The target is a 4Fe4S-binding SPASM domain-containing protein from Sulfolobaceae.

Target sequence: MDTDILYSRIPIPTNWGEVGLVIAPNGDIYPGSEATSIPLSKLGNIKNDSLVEIWFSNPLLNKIRSLSFLREPCKSCEVKKLCRGGFRFNAYITKNDLFAPDPSCQLVKDYIGKS

Starting minibinder: QLPEPPQEIFERIKQRAKELGLEVEEDEDGNLTIFFSKGDSEGKVEFKLEPDDDKGVISVVFDFDDEKSGDSFKEIVVELVFRLIVAAFEVLDQ

Predicted starting complex, target first:
């Protein structure tokens, strides 16, 4: 396997659940600044929800952290711990599916083109 | 000039953190860093005002020394940050 070519095509990894949170002016909490355009990514609201519970226990964040959302080809990908499924925004805007493989990944494009 | 709501949130967070005796730094761009320590545990939290299409958002970044910081310290810091943010939003929501 040509791992150098593979690694040069890895999309930007998701950092959701890794570094922090974003708070919108209405108090809504999101996993990243790009996520404010994704209603399904909303984690809660600062006026009604505990930030401790969100950061440590929110189901979406834990699903992303554990990589349990990954589908093929990403589920079996040897670099999944580095890539972490790619950029969630790309999955959303292209597939309307927050958990779809990142379509900017060449391995994803190759996998889909074979079906 | 009338402050934007996210700018007012930053000022309230900064003011409240100083009232609590926390160590606060502000950089040239107006981003805030609040430092937390207890015993050997250390952490900092960064607040950044980021642009969004027609309004800004507040980015909150947690930076703990994982080797030195236990889970209870991290929960205390996140809880303090939560209280700072809630208080700032309550002022704007008057």
């Amino acid at each position: 396997m040509d791992t150098d070519i593979l690694y040069s095509r890895i999309p930007i990894p998701t950092n959701w659940g890794e570094v922090g949170l974003v708070i919108a002016p209405n108090g809504d909490i999101y996993p990243g600044s790009e996520a404010t355009s994704i209603p399904l990514s909303k984690l809660g609201n600062i006026k009604n929800d505990s930030l401790v519970e969100i950061w440590f226990s929110n189901p979406l964040l834990n699903k992303i952290r554990s990589l349990s959302f990954l589908r093929e080809p990403c589920k079996s990908c040897e670099v999944k711990k580095l890539c972490r499924g790619g950029f969630r925004f790309n999955a959303y805007i292209t597939k309307n599916d927050l958990f779809a493989p990142d379509p900017s990944c060449q391995l994803v494009k190759d996998y889909i083109g074979k079906s | 000039q009338l402050p934007e709501p996210p700018q007012e949130i930053f000022e309230r967070i900064k003011q409240r953190a100083k009232e609590l005796g926390l160590e606060v730094e502000e950089d040239e761009d107006g981003n805030l860093t609040i430092f937390f320590s207890k015993g050997d545990s250390e952490g900092k939290v960064e607040f950044k005002l980021e642009p969004d299409d027609d309004k800004g958002v507040i980015s909150v970044v947690f930076d703990f020394d994982d080797e030195k910081s236990g889970d209870s310290f991290k929960e205390i810091v996140v809880e303090l940050v939560f209280r700072l943010i809630v208080a700032a939003f309550e002022v704007l929501d008057q």

All structures here are predictions, and every binding outcome is computed from them rather than measured.

## Round 1

The binder receives Leu2Ala/Glu23Leu/Glu75Arg/Ile85Leu, and the predicted verdict is a gain. On the binder's second helix, Leu85 keeps isoleucine's contact with target Ile46 and also reaches target Ile23, plausibly filling this hydrophobic patch better. Arg75, like the glutamate, lies against target Phe56, while binder loop positions 2 and 23 make no lasting contact. No mutation is isolated, and all four carry forward in the template, the best design so far.

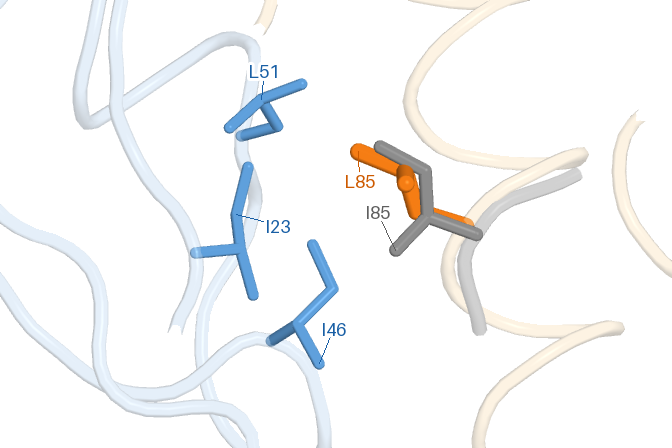
Ile85Leu beside target Ile23, Ile46 and Leu51, with the old side chain gray, the new one orange and target residues blue. The close-ups each come from a single predicted structure, whose polar contacts are dashed; the text follows the consensus of the predictions, so the two can differ.

## Round 2

Val60Leu/Arg75Tyr/Val81Tyr is predicted to weaken binding greatly. Binder position 60, on the fourth strand, keeps its backbone hydrogen bond to target Leu21, and binder Tyr75 adds target Val52. On the binder's helix, however, Tyr81 loses valine's contact with target Leu51. The ring may be too bulky for this spot.

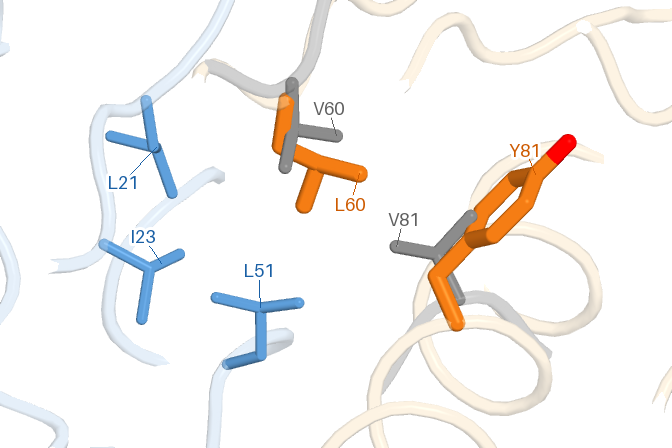
Val60Leu and Val81Tyr with target Leu21, Ile23 and Leu51.

## Round 3

The modelled outcome of Lys55Asn/Ser59Met/Phe62Ile is a loss. Binder Ile62 retains the backbone bond to target Val19 and the contact with Trp55, but gives up Gly20. A flat ring probably covers a glycine better than a branched chain does. Binder Met59 gains packing against target Val22, and binder Asn55 only grazes target Pro25.

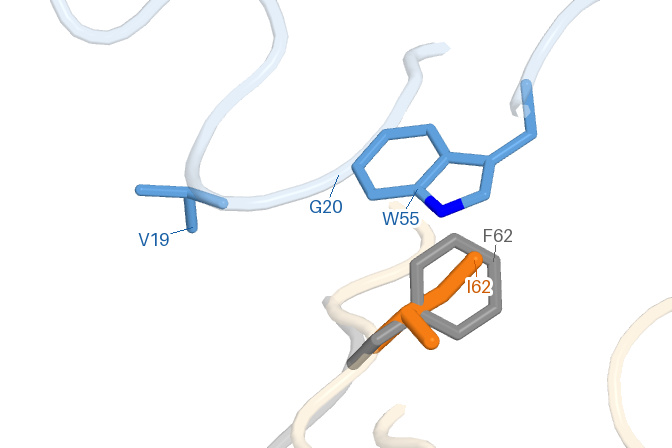
Phe62Ile with target Val19, Gly20 and Trp55.

## Round 4

With Gly56Ile/Ser59Met/Arg75Trp/Phe82His, the binder is expected to bind about as before. Binder His82 trades some of phenylalanine's packing for hydrogen bonds to the backbone of target Ile46 and Asp49, suggesting that this helix position can use a polar group. Binder Trp75 adds target Val52, while Ile56 and Met59 only skim the target. The template stays.

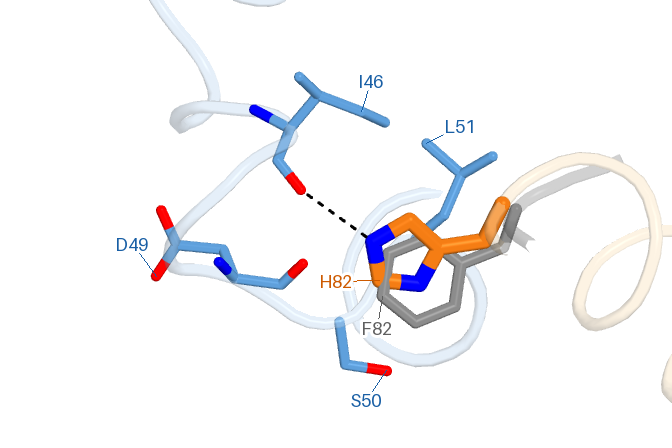
Phe82His with target Ile46, Asp49, Ser50 and Leu51.

## Round 5

Once Val60Leu/Arg75Ala/Leu85Gly/Phe89Tyr is introduced, the design becomes a far weaker binder in the model. Binder Gly85 and Ala75 give up most of their packing against target Ile23, Ile46 and Phe56, and glycine also tends to destabilize helices. Binder Tyr89 hydrogen-bonds to the target's Ala24 backbone but loses Lys47, and binder Leu60 reaches target Ile23. These additions do not rescue the set.

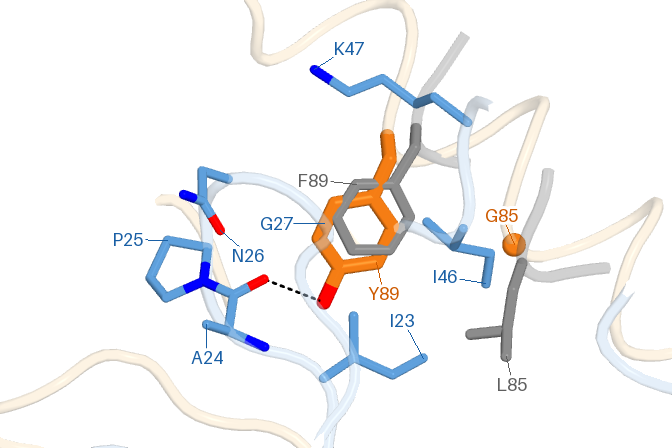
Phe89Tyr and Leu85Gly with target Ile23, Ala24, Pro25, Ile46 and Lys47.

## Round 6

Once Lys55Asn/Phe62Met/Glu79Trp/Val81Pro is made, the predicted interaction is severely undermined. The binder cannot be placed reliably, so its new contacts are unknown. In the template, binder Phe62, Glu79 and Val81 meet target Trp55, Val52 and Leu51, respectively. Proline is a reasonable suspect, because it lacks the amide hydrogen that a helix needs.

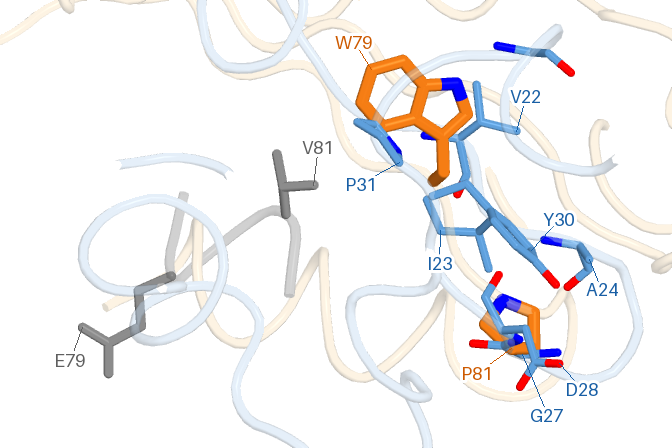
Glu79Trp and Val81Pro, laid onto the template's pose, with target Val22, Ile23, Ala24 and Tyr30.

## Round 7

Next is Pro3Val/Lys55Glu/Arg75Tyr/Phe89Leu, and the predicted verdict is a loss. Near the end of the binder's helix, Phe89 spans target Ile23, Pro25, Gly27, Ile46 and Lys47. Leucine reaches only Ile46, so the ring's breadth seems to matter. Binder Val3 also loses target Pro25, although binder Glu55 picks it up and Tyr75 adds target Val52.

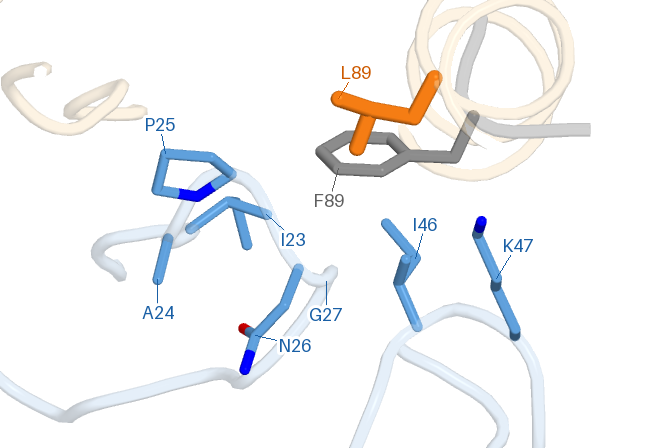
Phe89Leu with target Ile23, Pro25, Gly27, Ile46 and Lys47.

## Round 8

Arg12Glu/Val57Ile/Phe82Gln is predicted to strengthen binding. Binder Gln82 hydrogen-bonds to the backbone of target Ile46, Asp49 and Leu51 while still packing against Ile46, Ser50 and Leu51. Its flexible amide can both donate and accept, so it may satisfy backbone groups that phenylalanine merely covers.

In a binder loop, Ile57 keeps target Val22 and exchanges Ala24 for Thr36. Binder position 12 has no steady contact either way. The credit cannot be divided, and all three mutations enter the template.

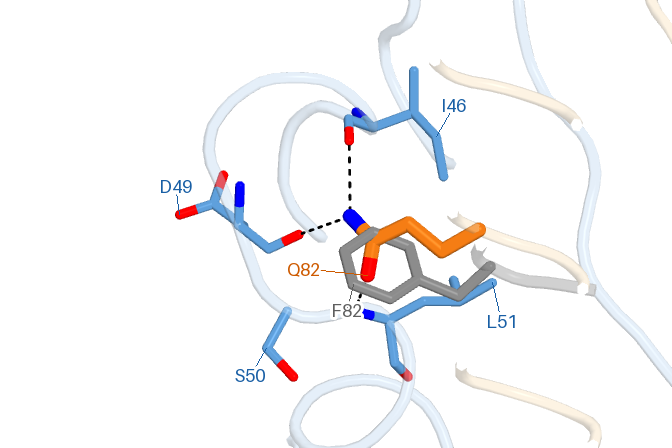
Phe82Gln with target Ile46, Asp49, Ser50 and Leu51.

## Round 9

The modelled outcome of Glu50His/Lys74Leu/Val78Ala/Phe89Glu is a large loss. Binder Glu89 forms a salt bridge with target Lys47 but abandons Ile23, Pro25 and Gly27. Binder Ala78 keeps target Val52 but loses Leu51 and Phe56. An ion pair is probably poor payment for so much nonpolar packing. Binder His50 loosens its contact with target Ser33, while binder Leu74 stays on target Phe56.

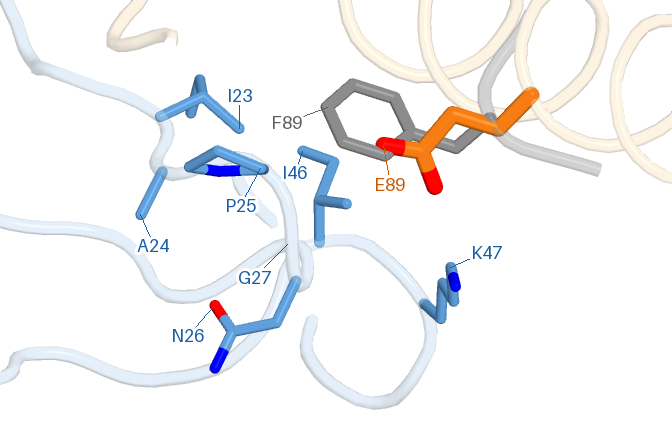
Phe89Glu with target Ile23, Pro25, Gly27 and Lys47.

## Round 10

With Ile57Tyr/Val61Leu/Arg75Phe/Leu85Trp, predicted binding is about the same. Binder Tyr57 spreads onto target Ala24, Pro25 and Tyr30, and binder Trp85 reaches target Ile23. Meanwhile binder Phe89 loses that same Ile23, Leu61 slips away from target Val19, and Phe75 keeps arginine's partners. The larger side chains appear to be tolerated without net benefit, and the template stays.

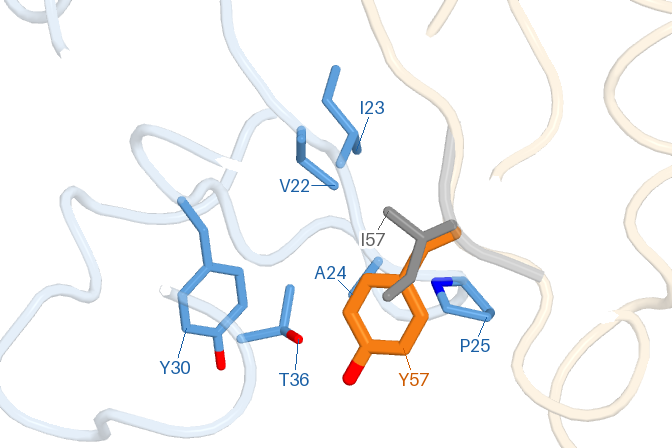
Ile57Tyr with target Val22, Ala24, Pro25, Tyr30 and Thr36.

## Round 11

Once Ser59Arg/Glu79Met/Val81Tyr/Leu85Glu is introduced, the design is expected to be a much weaker binder. Binder Glu85 hardly meets target Ile46, a nonpolar partner ill suited to a carboxylate. Binder Arg59 gains a hydrogen bond to target Ser33, and Met79 makes no lasting contact. Binder Tyr81 does pack against target Leu51 this time, so any penalty from its bulk may arise within the binder.

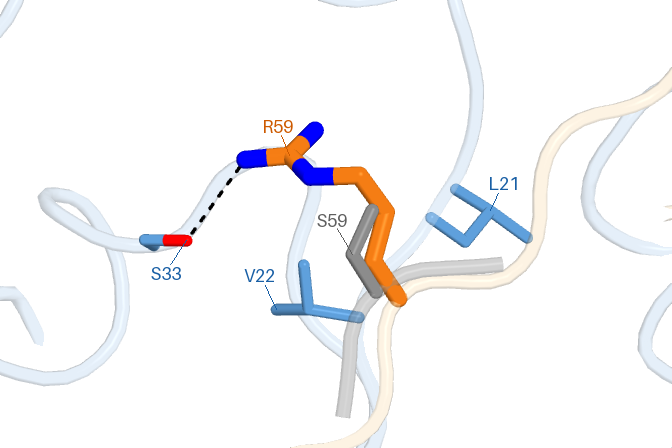
Ser59Arg with target Leu21, Val22 and Ser33.

## Round 12

Once Pro6Ser/Glu79Asp/Leu80Ile is made, the predicted interaction is essentially preserved. Binder positions 6 and 80 have no steady target contact before or after, and Asp79 brushes target Val52 as glutamate does. Modest changes at the margins seem to matter little, and none is kept.

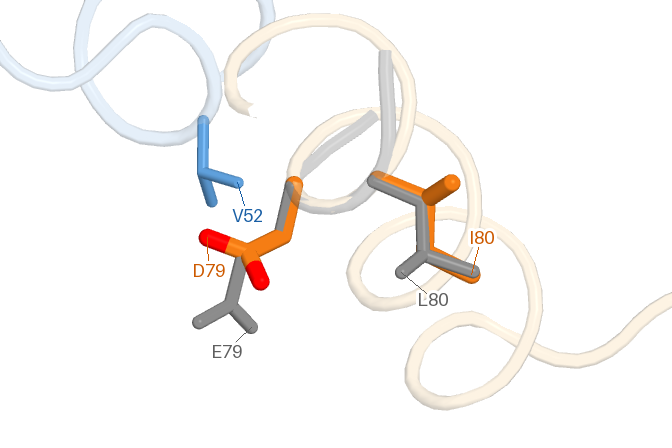
Glu79Asp and Leu80Ile with target Val52.

## Round 13

For Ile58Met/Val60Ala/Leu85Arg, the predicted verdict is a large loss. Binder positions 58 and 60 keep their backbone bonds to target Ile23 and Leu21, and binder Arg85 packs against target Ile23 and Ile46, so the contacts explain little. Possibly the strand suffers from losing two beta-branched residues, which favor extended backbones, or arginine's charge sits badly between isoleucines.

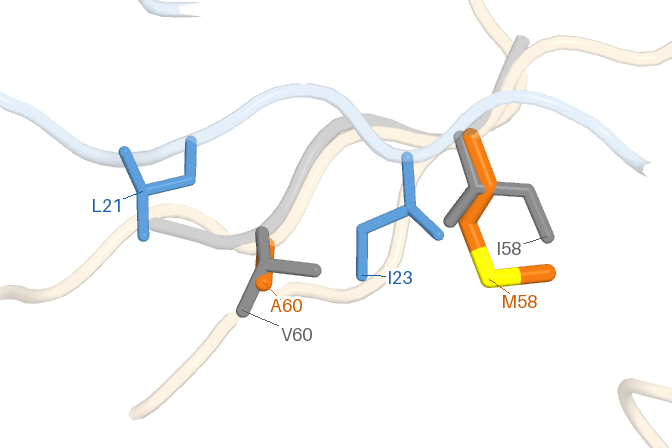
Val60Ala and Ile58Met with target Leu21 and Ile23.

## Round 14

Ile58Val/Arg75Lys/Leu85Pro/Phe89Tyr is predicted to weaken binding sharply. No dependable placement emerges from which to read contacts. Binder Pro85 replaces the leucine facing target Ile46 and may distort the helix, echoing round 6, though the other mutations could contribute.

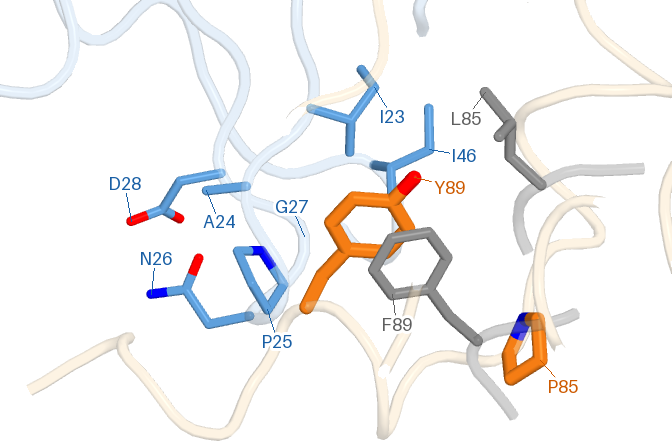
Phe89Tyr and Leu85Pro, laid onto the template's pose, with target Ile23, Pro25, Gly27 and Ile46.

## Round 15

The modelled outcome of Ser59Glu/Val60Gln/Gln82His is a loss. Binder His82 keeps the hydrogen bonds to the backbone of target Ile46 and Asp49 but misses Leu51, perhaps because a rigid ring cannot follow glutamine's path. Binder Glu59 and Gln60 also bring polar side chains against the target's nonpolar Val22 and Ile23, which may add to the cost.

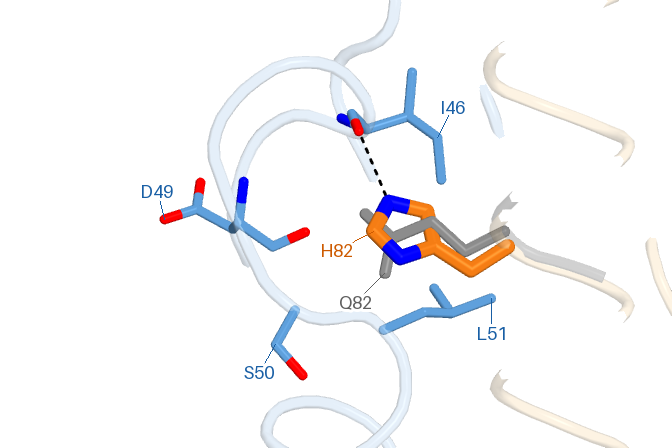
Gln82His with target Ile46, Asp49, Ser50 and Leu51.

## Round 16

With Ser59Ile/Val61Glu/Glu79Asp, the binder is predicted to bind much as before. Binder Ile59 packs against target Val22, Glu61 keeps valine's contact with target Val19, and Asp79 again just brushes target Val52. Strand positions 59 and 61 point the opposite way from 58, 60 and 62, and seem more forgiving. The template is unchanged.

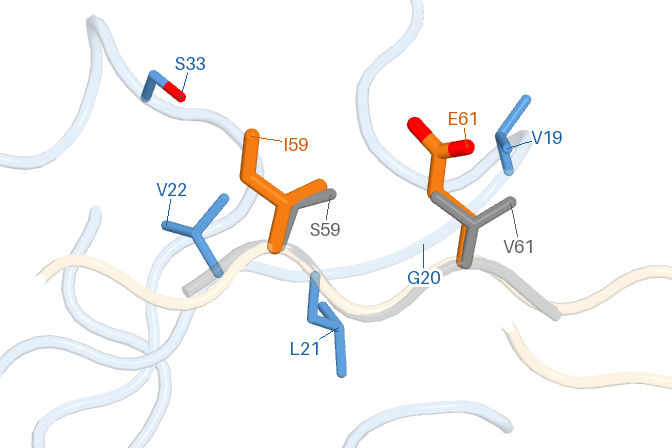
Ser59Ile and Val61Glu with target Val19, Val22 and Ser33.

## Round 17

Once Asp52Asn/Ile57Thr/Phe62Leu/Val81Trp is introduced, the design becomes a far weaker binder in the model. Binder Thr57 trades target Val22 and Thr36 for Ala24, and binder Leu62 loses target Gly20, as isoleucine does in round 3. Binder Trp81 gains target Leu21 and Leu51, yet a large ring here again accompanies a steep drop. Binder position 52 stays out of steady contact.

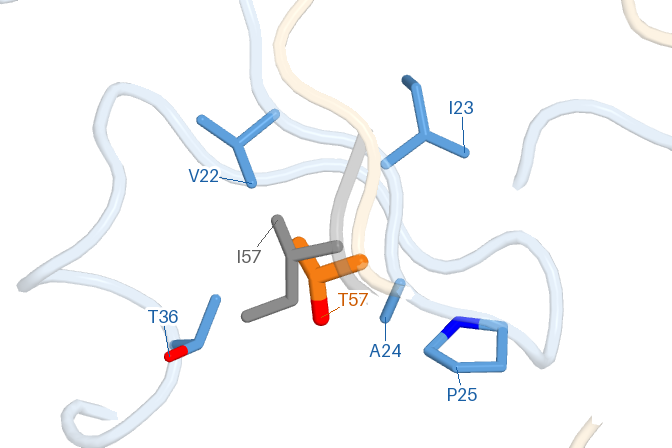
Ile57Thr with target Val22, Ala24 and Thr36.

## Round 18

Once Ile58Tyr/Val78Ile/Gln82Val is made, the predicted interaction is badly undermined. Binder Val82 has no polar side-chain group, so glutamine's hydrogen bonds vanish and only packing against target Leu51 remains. Binder Ile78 shifts from target Leu51 and Val52 toward Trp55, keeping Phe56. Binder Tyr58 adds packing against target Ile23, which does not offset these likely costs.

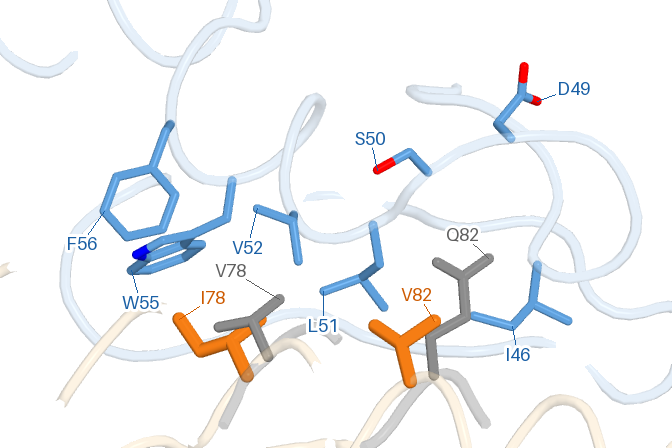
Gln82Val and Val78Ile with target Ile46, Asp49, Leu51, Val52, Trp55 and Phe56.

## Round 19

For Gly56Ile/Val78Lys/Gln82Ser, the predicted verdict is a loss. Binder Ser82 is polar but apparently too short to reach the target backbone, and it touches only Leu51. Binder Lys78 leaves the hydrophobic cluster of target Leu51, Val52 and Phe56 for Trp55, which binder Phe62 no longer contacts. Binder Ile56 only grazes target Pro25.

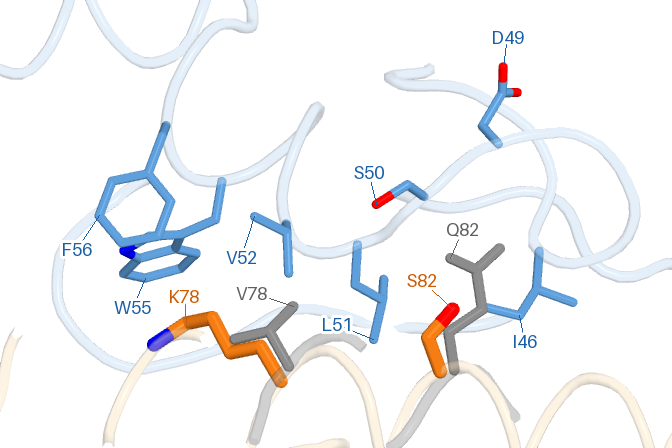
Gln82Ser and Val78Lys with target Ile46, Asp49, Leu51, Val52, Trp55 and Phe56.

## What the predictions favor

The best design is the round 8 template, which carries Leu2Ala/Arg12Glu/Glu23Leu/Val57Ile/Glu75Arg/Phe82Gln/Ile85Leu and is predicted to bind better than the start.

Final sequence: QAPEPPQEIFEEIKQRAKELGLLVEEDEDGNLTIFFSKGDSEGKVEFKLEPDDDKGIISVVFDFDDEKSGDSFKRIVVELVQRLLVAAFEVLDQ

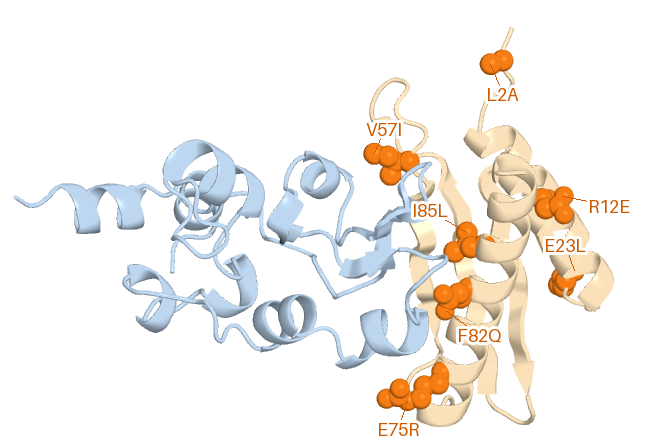
The final complex, with the target pale blue, the binder pale orange and the side chains that differ from the start as orange spheres.

Because mutations come in groups, each preference is an inference. The predictions favor a binder strand whose Ile58, Val60 and Phe62 pair backbone to backbone with target Ile23, Leu21 and Val19. Beta-branched side chains suit the first two, and an aromatic ring at binder position 62 covers target Gly20 and Trp55. Just before the strand, Ile57 supplies nonpolar bulk against target Val22.

On the binder's second helix, they favor compact valines at 78 and 81 beside target Leu51, glutamine at 82 for the target backbone at Ile46, Asp49 and Leu51, and a sizeable hydrophobic residue at 85 against target Ile46. Binder Phe89 spans target Ile23, Pro25, Gly27 and Lys47, with binder Asp93 supplying the salt bridge to that lysine. Binder position 75 accepts arginine or an aromatic ring against target Phe56.

The predictions argue against proline or glycine within this helix, large rings at binder position 81, charges at 78, 85 or 89, short side chains at 82, and giving up the phenylalanines at 62 and 89.